A nanobody against a BrnT family toxin

The target is a BrnT family toxin from Hyphomicrobiales, possibly one domain of it: MRSPRFTWDPAKNRLNLAKHGIAFEDVVSMFDGPRAERQDDRFDYGEIRNVAIGLANGHETTVIYTVNDDGQIRIISAWRSIEG

The starting binder is a nanobody of 126 residues: QVQLQESGGGLVQAGGSLRLSCAASERIDRFFAIGWFRQGPGKEREFAAAISFILDRTYYADSVKGRFTISRDNDKNTVYLQMNSLKPDDTAVYYCAALDLGSGYSPLEEEGYAYWGQGTQVTVSS

Structure prediction before any mutation:
């Protein structure tokens, strides 16, 4: 049985959907395309956190994630640019 | 610790312009974003504008979009807020704040900002 490529906390997913209108299921496609990325090199959160900006379903999306010891991408939060 | 210092506030006639500066004690591109928040008389503090240092993405409240422009100068560790076509409703104390990389908060979310300046008063007279 293979481990899924992506994982997340279901409670954080529900919170992110309520706050930002984005479910983590809808962001995974961003990781198959071009994106700008940066690791956090300033603070120790007990894990290394990454920021990525790319397209998810045709919309610019920012994702905070980490990579666990199994190589899975764990999504922490996600949001889209606000258009005025 | 990170220190932020606003400057450039003052009294201006409606229709006028001001440029606010937010000088940081560290490299600004170490943060995910720097934002401006404002608090008008008798009002809750509200988001005005932010710049993310990933691809220089900018964010504006609807009330300021098209009139305010946020920019940065990394060599001076400074973020600017150019405020044009000012209205009496723009009267507020303006605060700059910095958002940590990887905090899990968007640049629009005040509660994610860990470092705050003391504020600078902008007063727009009619």
């Amino acid at each position: 049985m293979r481990s899924p490529r992506f994982t997340w906390d279901p409670a954080k997913n529900r919170l992110n959907l309520a706050k930002h209108g984005i479910a983590f299921e809808d962001v995974v496609s961003m990781f198959d395309g071009p994106r700008a990325e940066r690791q956090d090199d300033r603070f120790d959160y007990g894990e290394i956190r990454n920021v990525a900006i790319g397209l998810a379903n045709g919309h610019e999306t920012t994702v905070i994630y980490t990579v666990n010891d199994d190589g899975q991408i764990r999504i922490i939060s996600a949001w889209r640019s606000i258009e005025g | 610790q990170v220190q932020l210092q606003e400057s450039g506030g003052g009294l201006v006639q409606a229709g006028g312009s001001l440029r606010l500066s937010c000088a940081a004690s560290e490299r600004i591109d170490r943060f995910f974003a720097i934002g401006w928040f404002r608090q008008g008389p008798g009002k809750e503090r509200e988001f005005a504008a932010a710049i993310s240092f990933i691809l220089d993405r900018t964010y504006y409240a609807d009330s300021v979009k098209g009139r305010f422009t946020i920019s940065r100068d990394n060599d001076k560790n400074t973020v600017y807020l150019q405020m044009n076509s000012l209205k009496p409703d723009d009267t507020a104390v303006y605060y700059c704040a910095a958002l940590d990389l990887g905090s899990g908060y968007s640049p629009l979310e005040e509660e994610g900002y860990a470092y705050w300046g003391q504020g600078t008063q902008v007063t727009v007279s009619s």

The site spans a strand surface (Arg38, Val51, Ile53, Thr62, Ser77, Trp79), a charged loop around Asp40 and Arg42, and the helical Lys19 and His20. All three of the nanobody's binding loops, CDR1 to CDR3, reach it. Numbering runs sequentially along each chain, without an antibody scheme.

Structures and binding outcomes alike are computed predictions, not measurements. Each design is made from the best so far, the incumbent, and compared with it.

Phe32Pro in CDR1 with Leu101Thr in CDR3 ranks lower than the start. Phe32 lies against the target's Val51, Thr62 and Trp79, and Leu101 against its Arg38, Asp40 and Val51. The variant has no reliable modeled pose. Both replacements shrink the nonpolar cover over target Val51, a plausible cost.

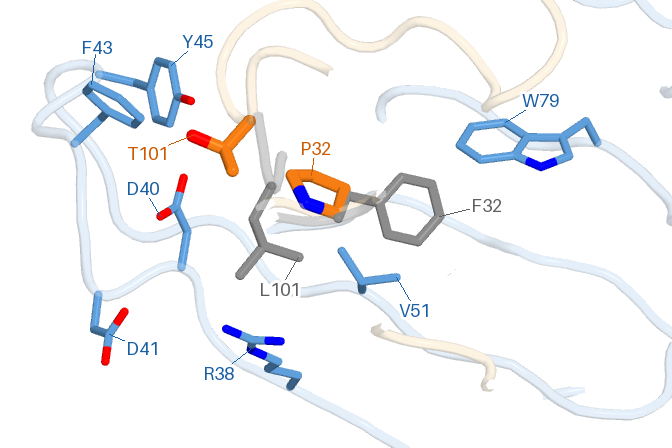
Phe32Pro and Leu101Thr laid onto the earlier pose near target Arg38, Val51 and Trp79, with old side chains gray, new ones orange and target residues blue. These views use one predicted model apiece and draw its polar contacts as dashes; the discussion ignores those that don't recur across predictions.

With Ser103Tyr and Tyr105Met, both in CDR3, predicted affinity is lower. Ser103 only grazes the target's Tyr45 and Arg49, and Tyr105 its Lys19 and Trp79. Such light contacts do little to explain why the variant cannot be placed with confidence.

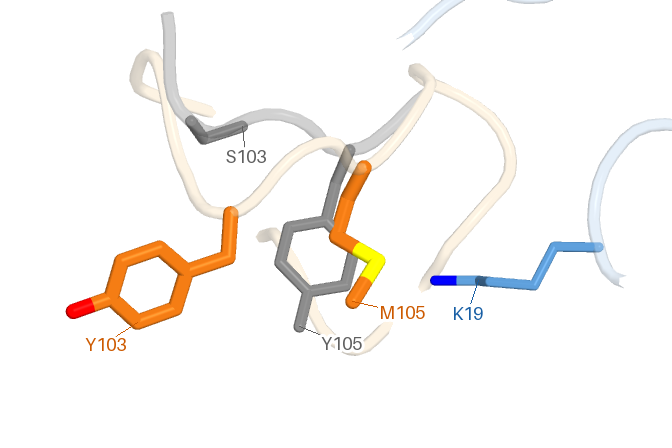
Ser103Tyr and Tyr105Met laid onto the earlier pose, with target Lys19.

Gly102Leu with Gly104Thr is expected to give a weaker binder. These CDR3 glycines make backbone hydrogen bonds to target Arg49 and Ser77, respectively, and no dependable pose survives their replacement. Glycine permits close approach and unusual backbone angles, which either position may need.

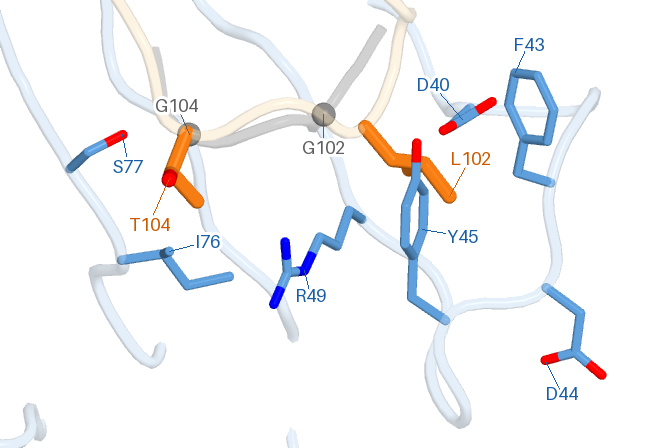
Gly102Leu and Gly104Thr laid onto the earlier pose, with target Arg49 and Ser77.

Pro107Trp ranks lower. This CDR3 proline rests on the target's Trp79, and with tryptophan the binding arrangement becomes uncertain. The replacement adds bulk and releases a backbone constraint, either of which could unsettle the loop.

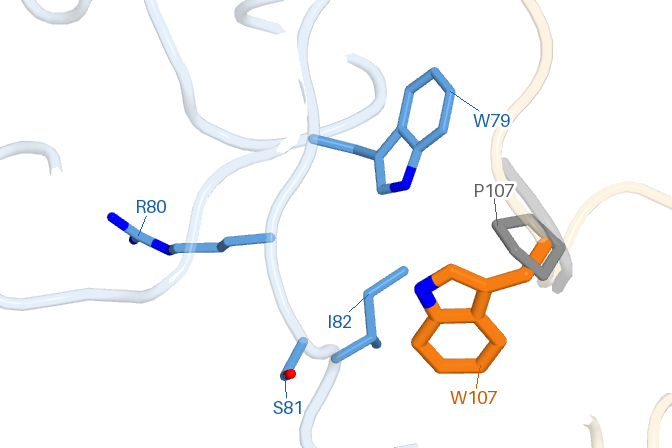
Pro107Trp with target Trp79, Arg80, Ser81 and Ile82.

Predicted affinity is lower for Phe32Trp with Tyr105Val, and the model finds no trustworthy pose. The larger ring at 32 may fit poorly among target Val51, Thr62 and Trp79, though this design alone cannot separate that from the loss of the lightly engaged Tyr105.

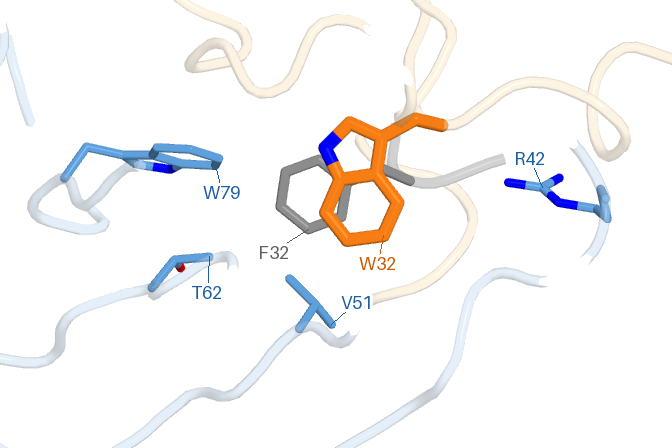
Phe32Trp with target Val51, Thr62 and Trp79.

Gly102Pro with Ser106Ile ranks lower. The backbone bond from Gly102 to target Arg49 and the contact of CDR3's Ser106 with target Trp79 give way to an unresolved pose. Proline restricts the backbone and lacks an amide hydrogen, while isoleucine adds branched bulk, so both are suspects.

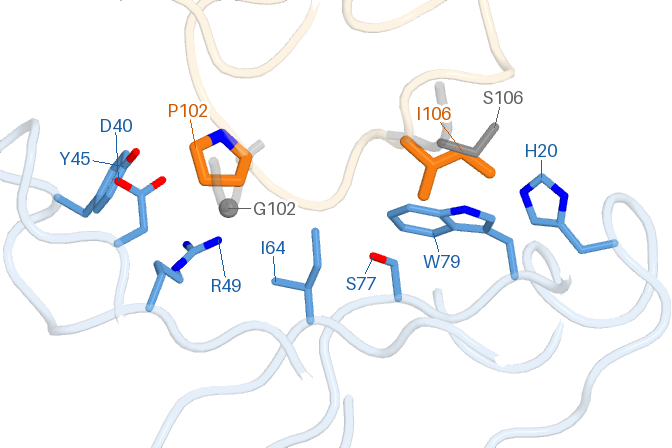
Gly102Pro and Ser106Ile with target Arg49, Ser77 and Trp79.

The design carrying Leu101Phe and Ser106Gln is expected to be a weaker binder. It enlarges the side chains facing the target's Arg38, Asp40 and Val51 at one spot and its Trp79 at another. Crowding is possible, but no credible pose is available to show it.

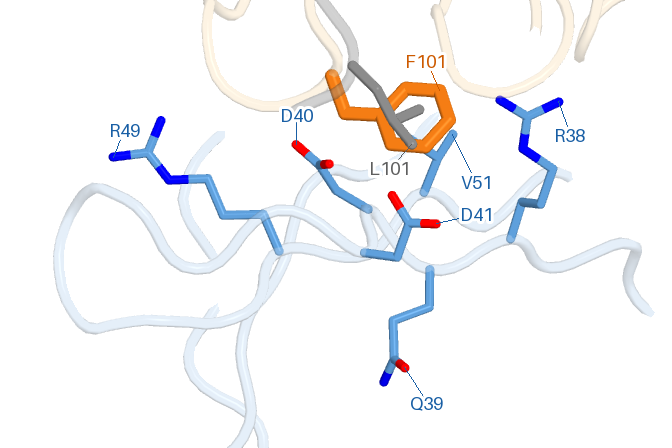
Leu101Phe with target Arg38, Asp40 and Val51.

Tyr105Val alone ranks about the same, and the start remains the incumbent. Tyrosine brushes target Lys19 and Trp79, valine only Trp79, so the ring appears to contribute little. This also points to Phe32Trp as the likely liability in their earlier pairing.

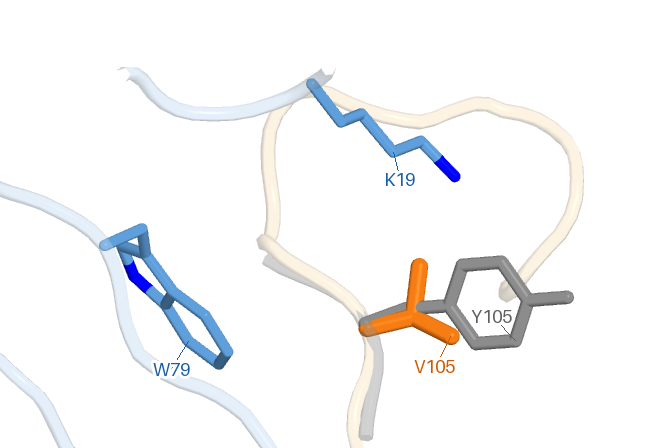
Tyr105Val with target Lys19 and Trp79.

For Pro107Phe, predicted affinity is lower. As with tryptophan, an aromatic ring in place of the proline on target Trp79 leaves the complex without a settled pose. Proline's compactness or rigidity seems to matter more than any chance of ring stacking.

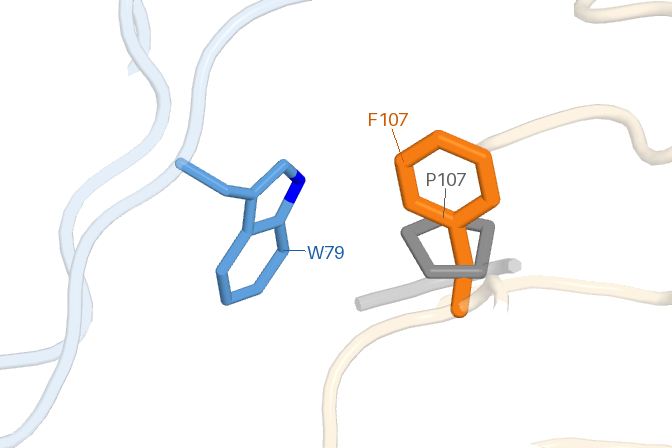
Pro107Phe laid onto the earlier pose, with target Trp79.

Asp100Ser with Leu101Ile, in CDR3, ranks far higher and becomes the incumbent. Asp100 lies against target Phe43, whereas serine sits lightly among the target's Asp40, Arg42, Asp44 and Tyr45. Removing a negative charge near those aspartates may ease repulsion. Isoleucine keeps leucine's partners, target Arg38, Asp40 and Val51, with a different shape. Neither replacement can take sole credit.

Contacts also change farther away. Binder Arg30 gains a salt bridge to target Asp41, and binder Leu55 and Tyr59 meet target Ser81 and Glu83, respectively. Some packing on the target's Ala36, Val51 and Glu60 is lost.

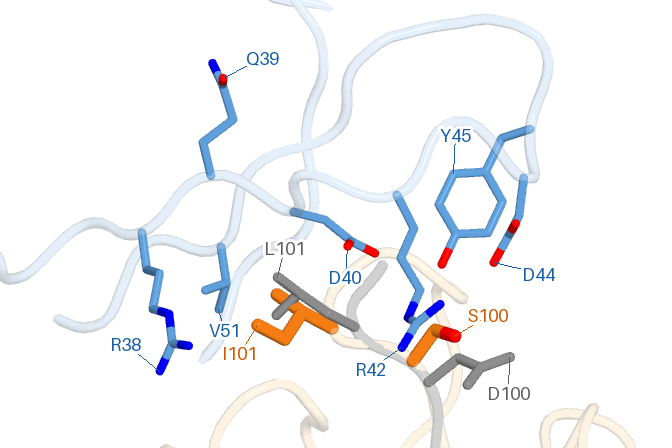
Asp100Ser and Leu101Ile with target Arg38, Asp40, Asp44 and Val51.

Glu26Tyr with Pro107Ile is expected to be a much weaker binder than this incumbent. Glu26, in CDR1, forms a salt bridge with target Arg42 that neutral tyrosine cannot, and Pro107 now rests on target Gly84. Either loss could account for the lack of a convincing pose.

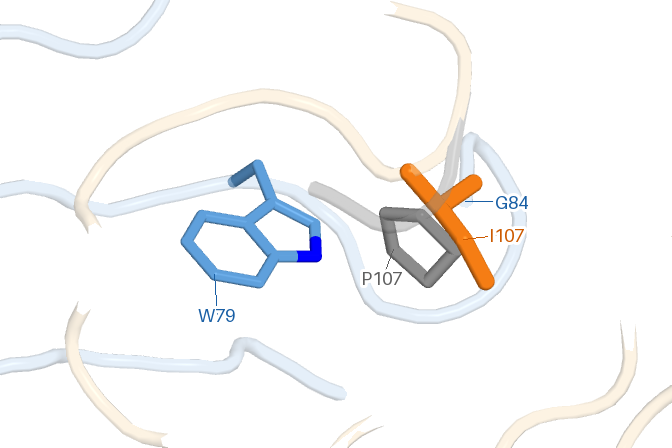
Pro107Ile laid onto the earlier pose, with target Trp79 and Gly84.

Phe31Leu in CDR1 with Ile101Leu ranks far lower. Phe31 lies against target Arg42, which the smaller leucine scarcely reaches. Leu101 keeps target Asp40 and Val51 but trades Arg38 for Arg49 and Ile64. The pose shifts, and despite some new contacts, binder Glu26, Asp29 and Arg30 lose their bonds to target Arg42, Arg38 and Asp41, respectively. One or both of the original side chains probably hold CDR1 in register.

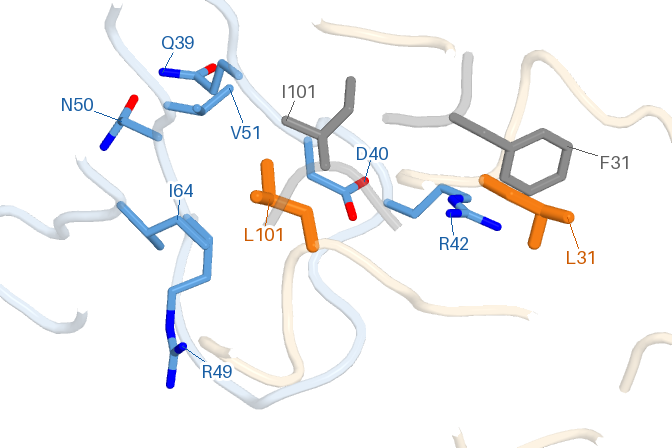
Phe31Leu and Ile101Leu with target Arg42, Arg49, Val51 and Ile64.

Predicted affinity is much lower with Ile54Tyr and Arg57Gln in CDR2. Ile54 packs against target Arg38, while Arg57 pairs with target Glu60 and lies along Ser81 and Ile82. The variant has no reliable pose, perhaps through added bulk at 54, lost charge and reach at 57, or both.

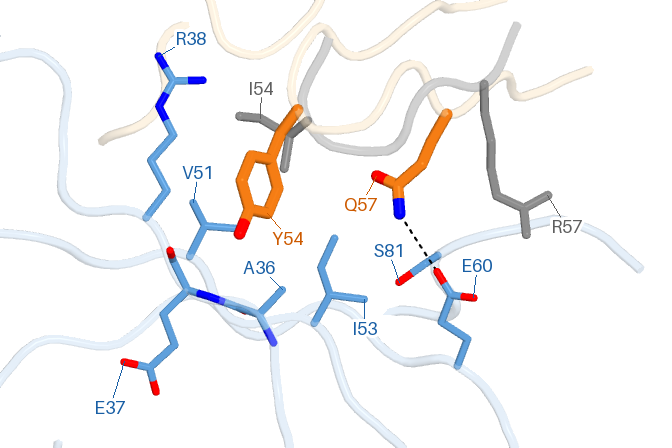
Ile54Tyr and Arg57Gln with target Arg38, Glu60 and Ser81.

Ser103Val with Ser106Gly ranks far lower. In the incumbent, Ser103 makes a backbone hydrogen bond to target Tyr45, and Ser106 contacts target Trp79 and Gly84. The model cannot place the variant securely. Valine may distort the loop, and glycine removes a contacting side chain.

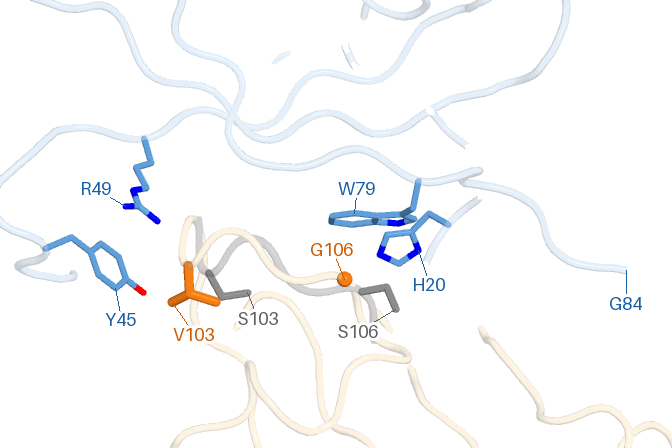
Ser103Val and Ser106Gly with target Tyr45, Trp79 and Gly84.

Tyr105Phe with Ser106His is expected to be a stronger binder and becomes the incumbent. Phenylalanine skims target Lys19 and Trp79 just as tyrosine does. Histidine keeps the contact with target Trp79 and exchanges Gly84 for Glu83, hydrogen bonding to its backbone. A polar ring can plausibly serve both needs, though the two replacements are not separated. Binder Arg57 gives up its salt bridge to target Glu60 and bonds to the backbone from Ser81 to Glu83, while binder Leu55 and Tyr59 release target Ser81.

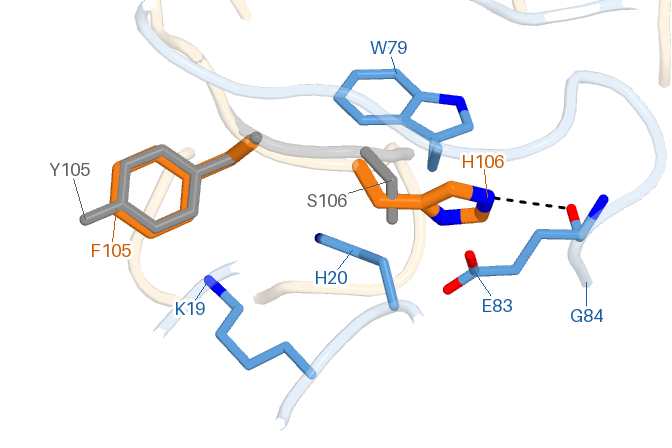
Tyr105Phe and Ser106His with target Lys19, Trp79 and Glu83.

Ala114Gly ranks higher and is carried forward. Neither residue at this CDR3 position keeps a steady contact with the target, so contacts do not explain the gain. Glycine might let the loop settle more easily.

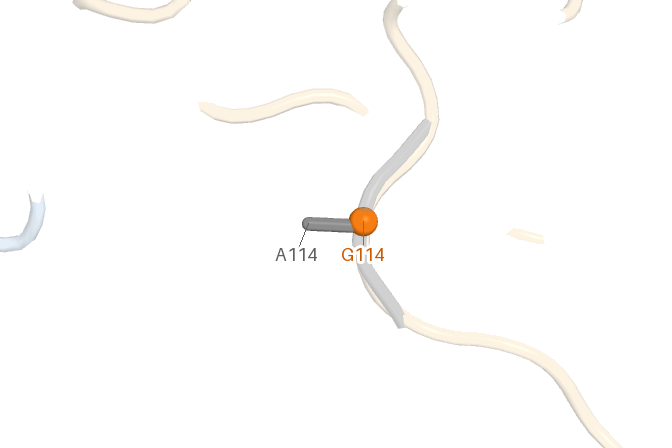
Ala114Gly, with no target residue close enough to be drawn.

With His106Thr, predicted affinity is lower. Threonine contacts target Trp79 and Gly84, as serine did, and loses the bond to the Glu83 backbone. Binder Arg57 returns to target Glu60, dropping its bonds to the backbone of Ser81 and Ile82. Because Phe105 stays in place, this reversal suggests that histidine organizes the contacts along the target's tail.

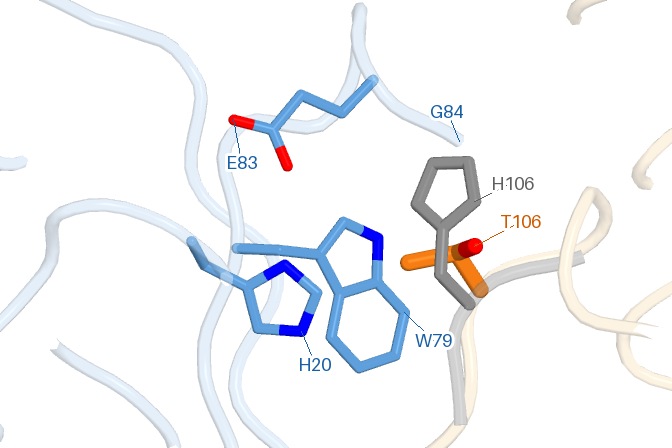
His106Thr with target Trp79, Glu83 and Gly84.

Phe105Trp with Leu108Phe, both in CDR3, ranks far lower. Trp105 still only skims target Lys19 and Trp79. Leu108 grazes target Gly84, whereas phenylalanine presses on both Glu83 and Gly84, and binder Arg57 loses its bond to the Glu83 backbone. The new packing may disturb the tail, although a cost from tryptophan cannot be excluded.

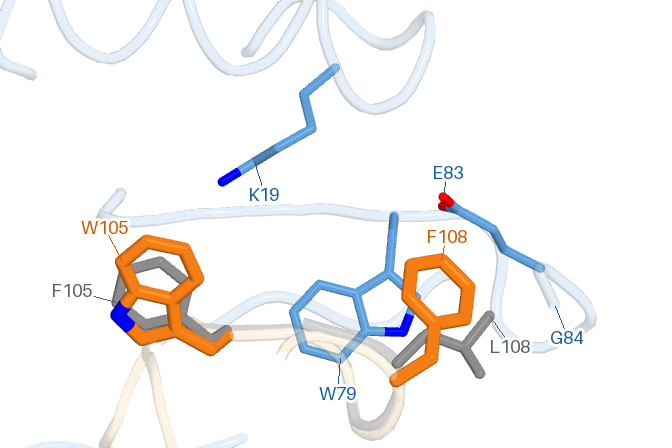
Phe105Trp and Leu108Phe with target Lys19, Trp79, Glu83 and Gly84.

Pro107Tyr is expected to be a much weaker binder. Proline now has only slight contact with target Trp79, yet tyrosine leaves no dependable pose. Together with the other replacements here, this suggests a role in shaping the loop, or too little room for anything larger.

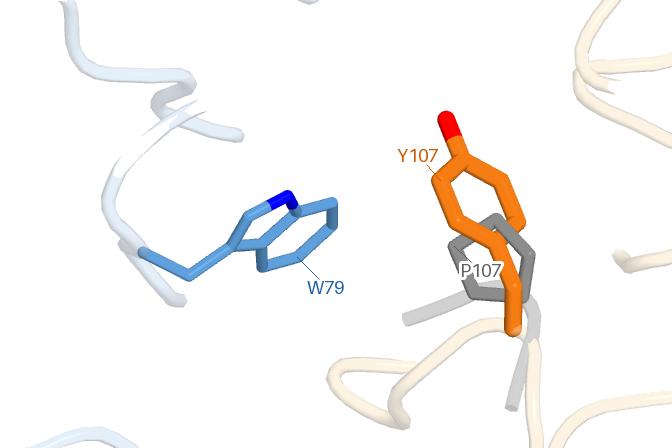
Pro107Tyr laid onto the earlier pose, with target Trp79.

The best design carries Asp100Ser, Leu101Ile, Tyr105Phe, Ser106His and Ala114Gly. It ranks far higher than the start and has a confidently modeled interface.

Its sequence is: QVQLQESGGGLVQAGGSLRLSCAASERIDRFFAIGWFRQGPGKEREFAAAISFILDRTYYADSVKGRFTISRDNDKNTVYLQMNSLKPDDTAVYYCAALSIGSGFHPLEEEGYGYWGQGTQVTVSS

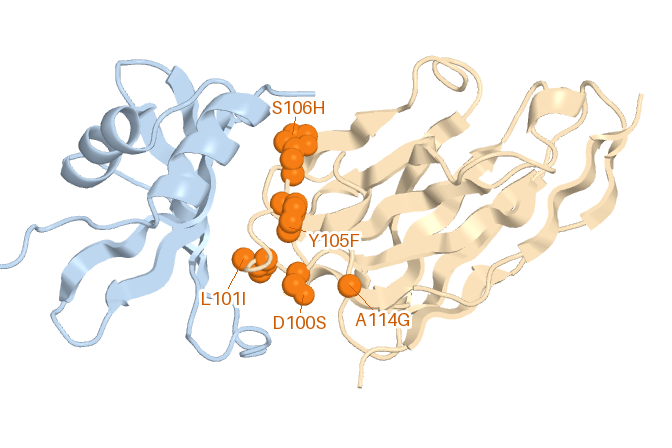
The whole final complex, with the target pale blue, the binder pale orange and side chains that differ from the start as orange spheres.

The predictions favor a binder whose CDR3 follows the target closely. That means a small neutral serine at 100, which in the final model bonds to target Asp44, paired with isoleucine at 101 over target Arg38, Asp40 and Val51. Gly102, Ser103 and Gly104 supply backbone bonds to the target's Asp40, Tyr45, Arg49 and Ser77. Histidine at 106 links target Trp79 to the Glu83 backbone, with proline kept at 107 and glycine favored at 114. Position 105 tolerates valine as well as tyrosine or phenylalanine.

Around this loop, the favored binder keeps Glu26 and Arg30 opposite target Arg42 and Asp41, Phe31 against target Arg42, Phe32 on target Thr62 and Trp79, Ile54 on target Arg38 and Val51, and Arg57 along the tail's backbone. Several of these were changed only in pairs, and Arg30 not at all, so their individual worth is uncertain. The predictions argue most clearly against aromatic rings at 107 and threonine at 106, and more tentatively against tryptophan at 32, side chains at 102 and 104, and added bulk at 108.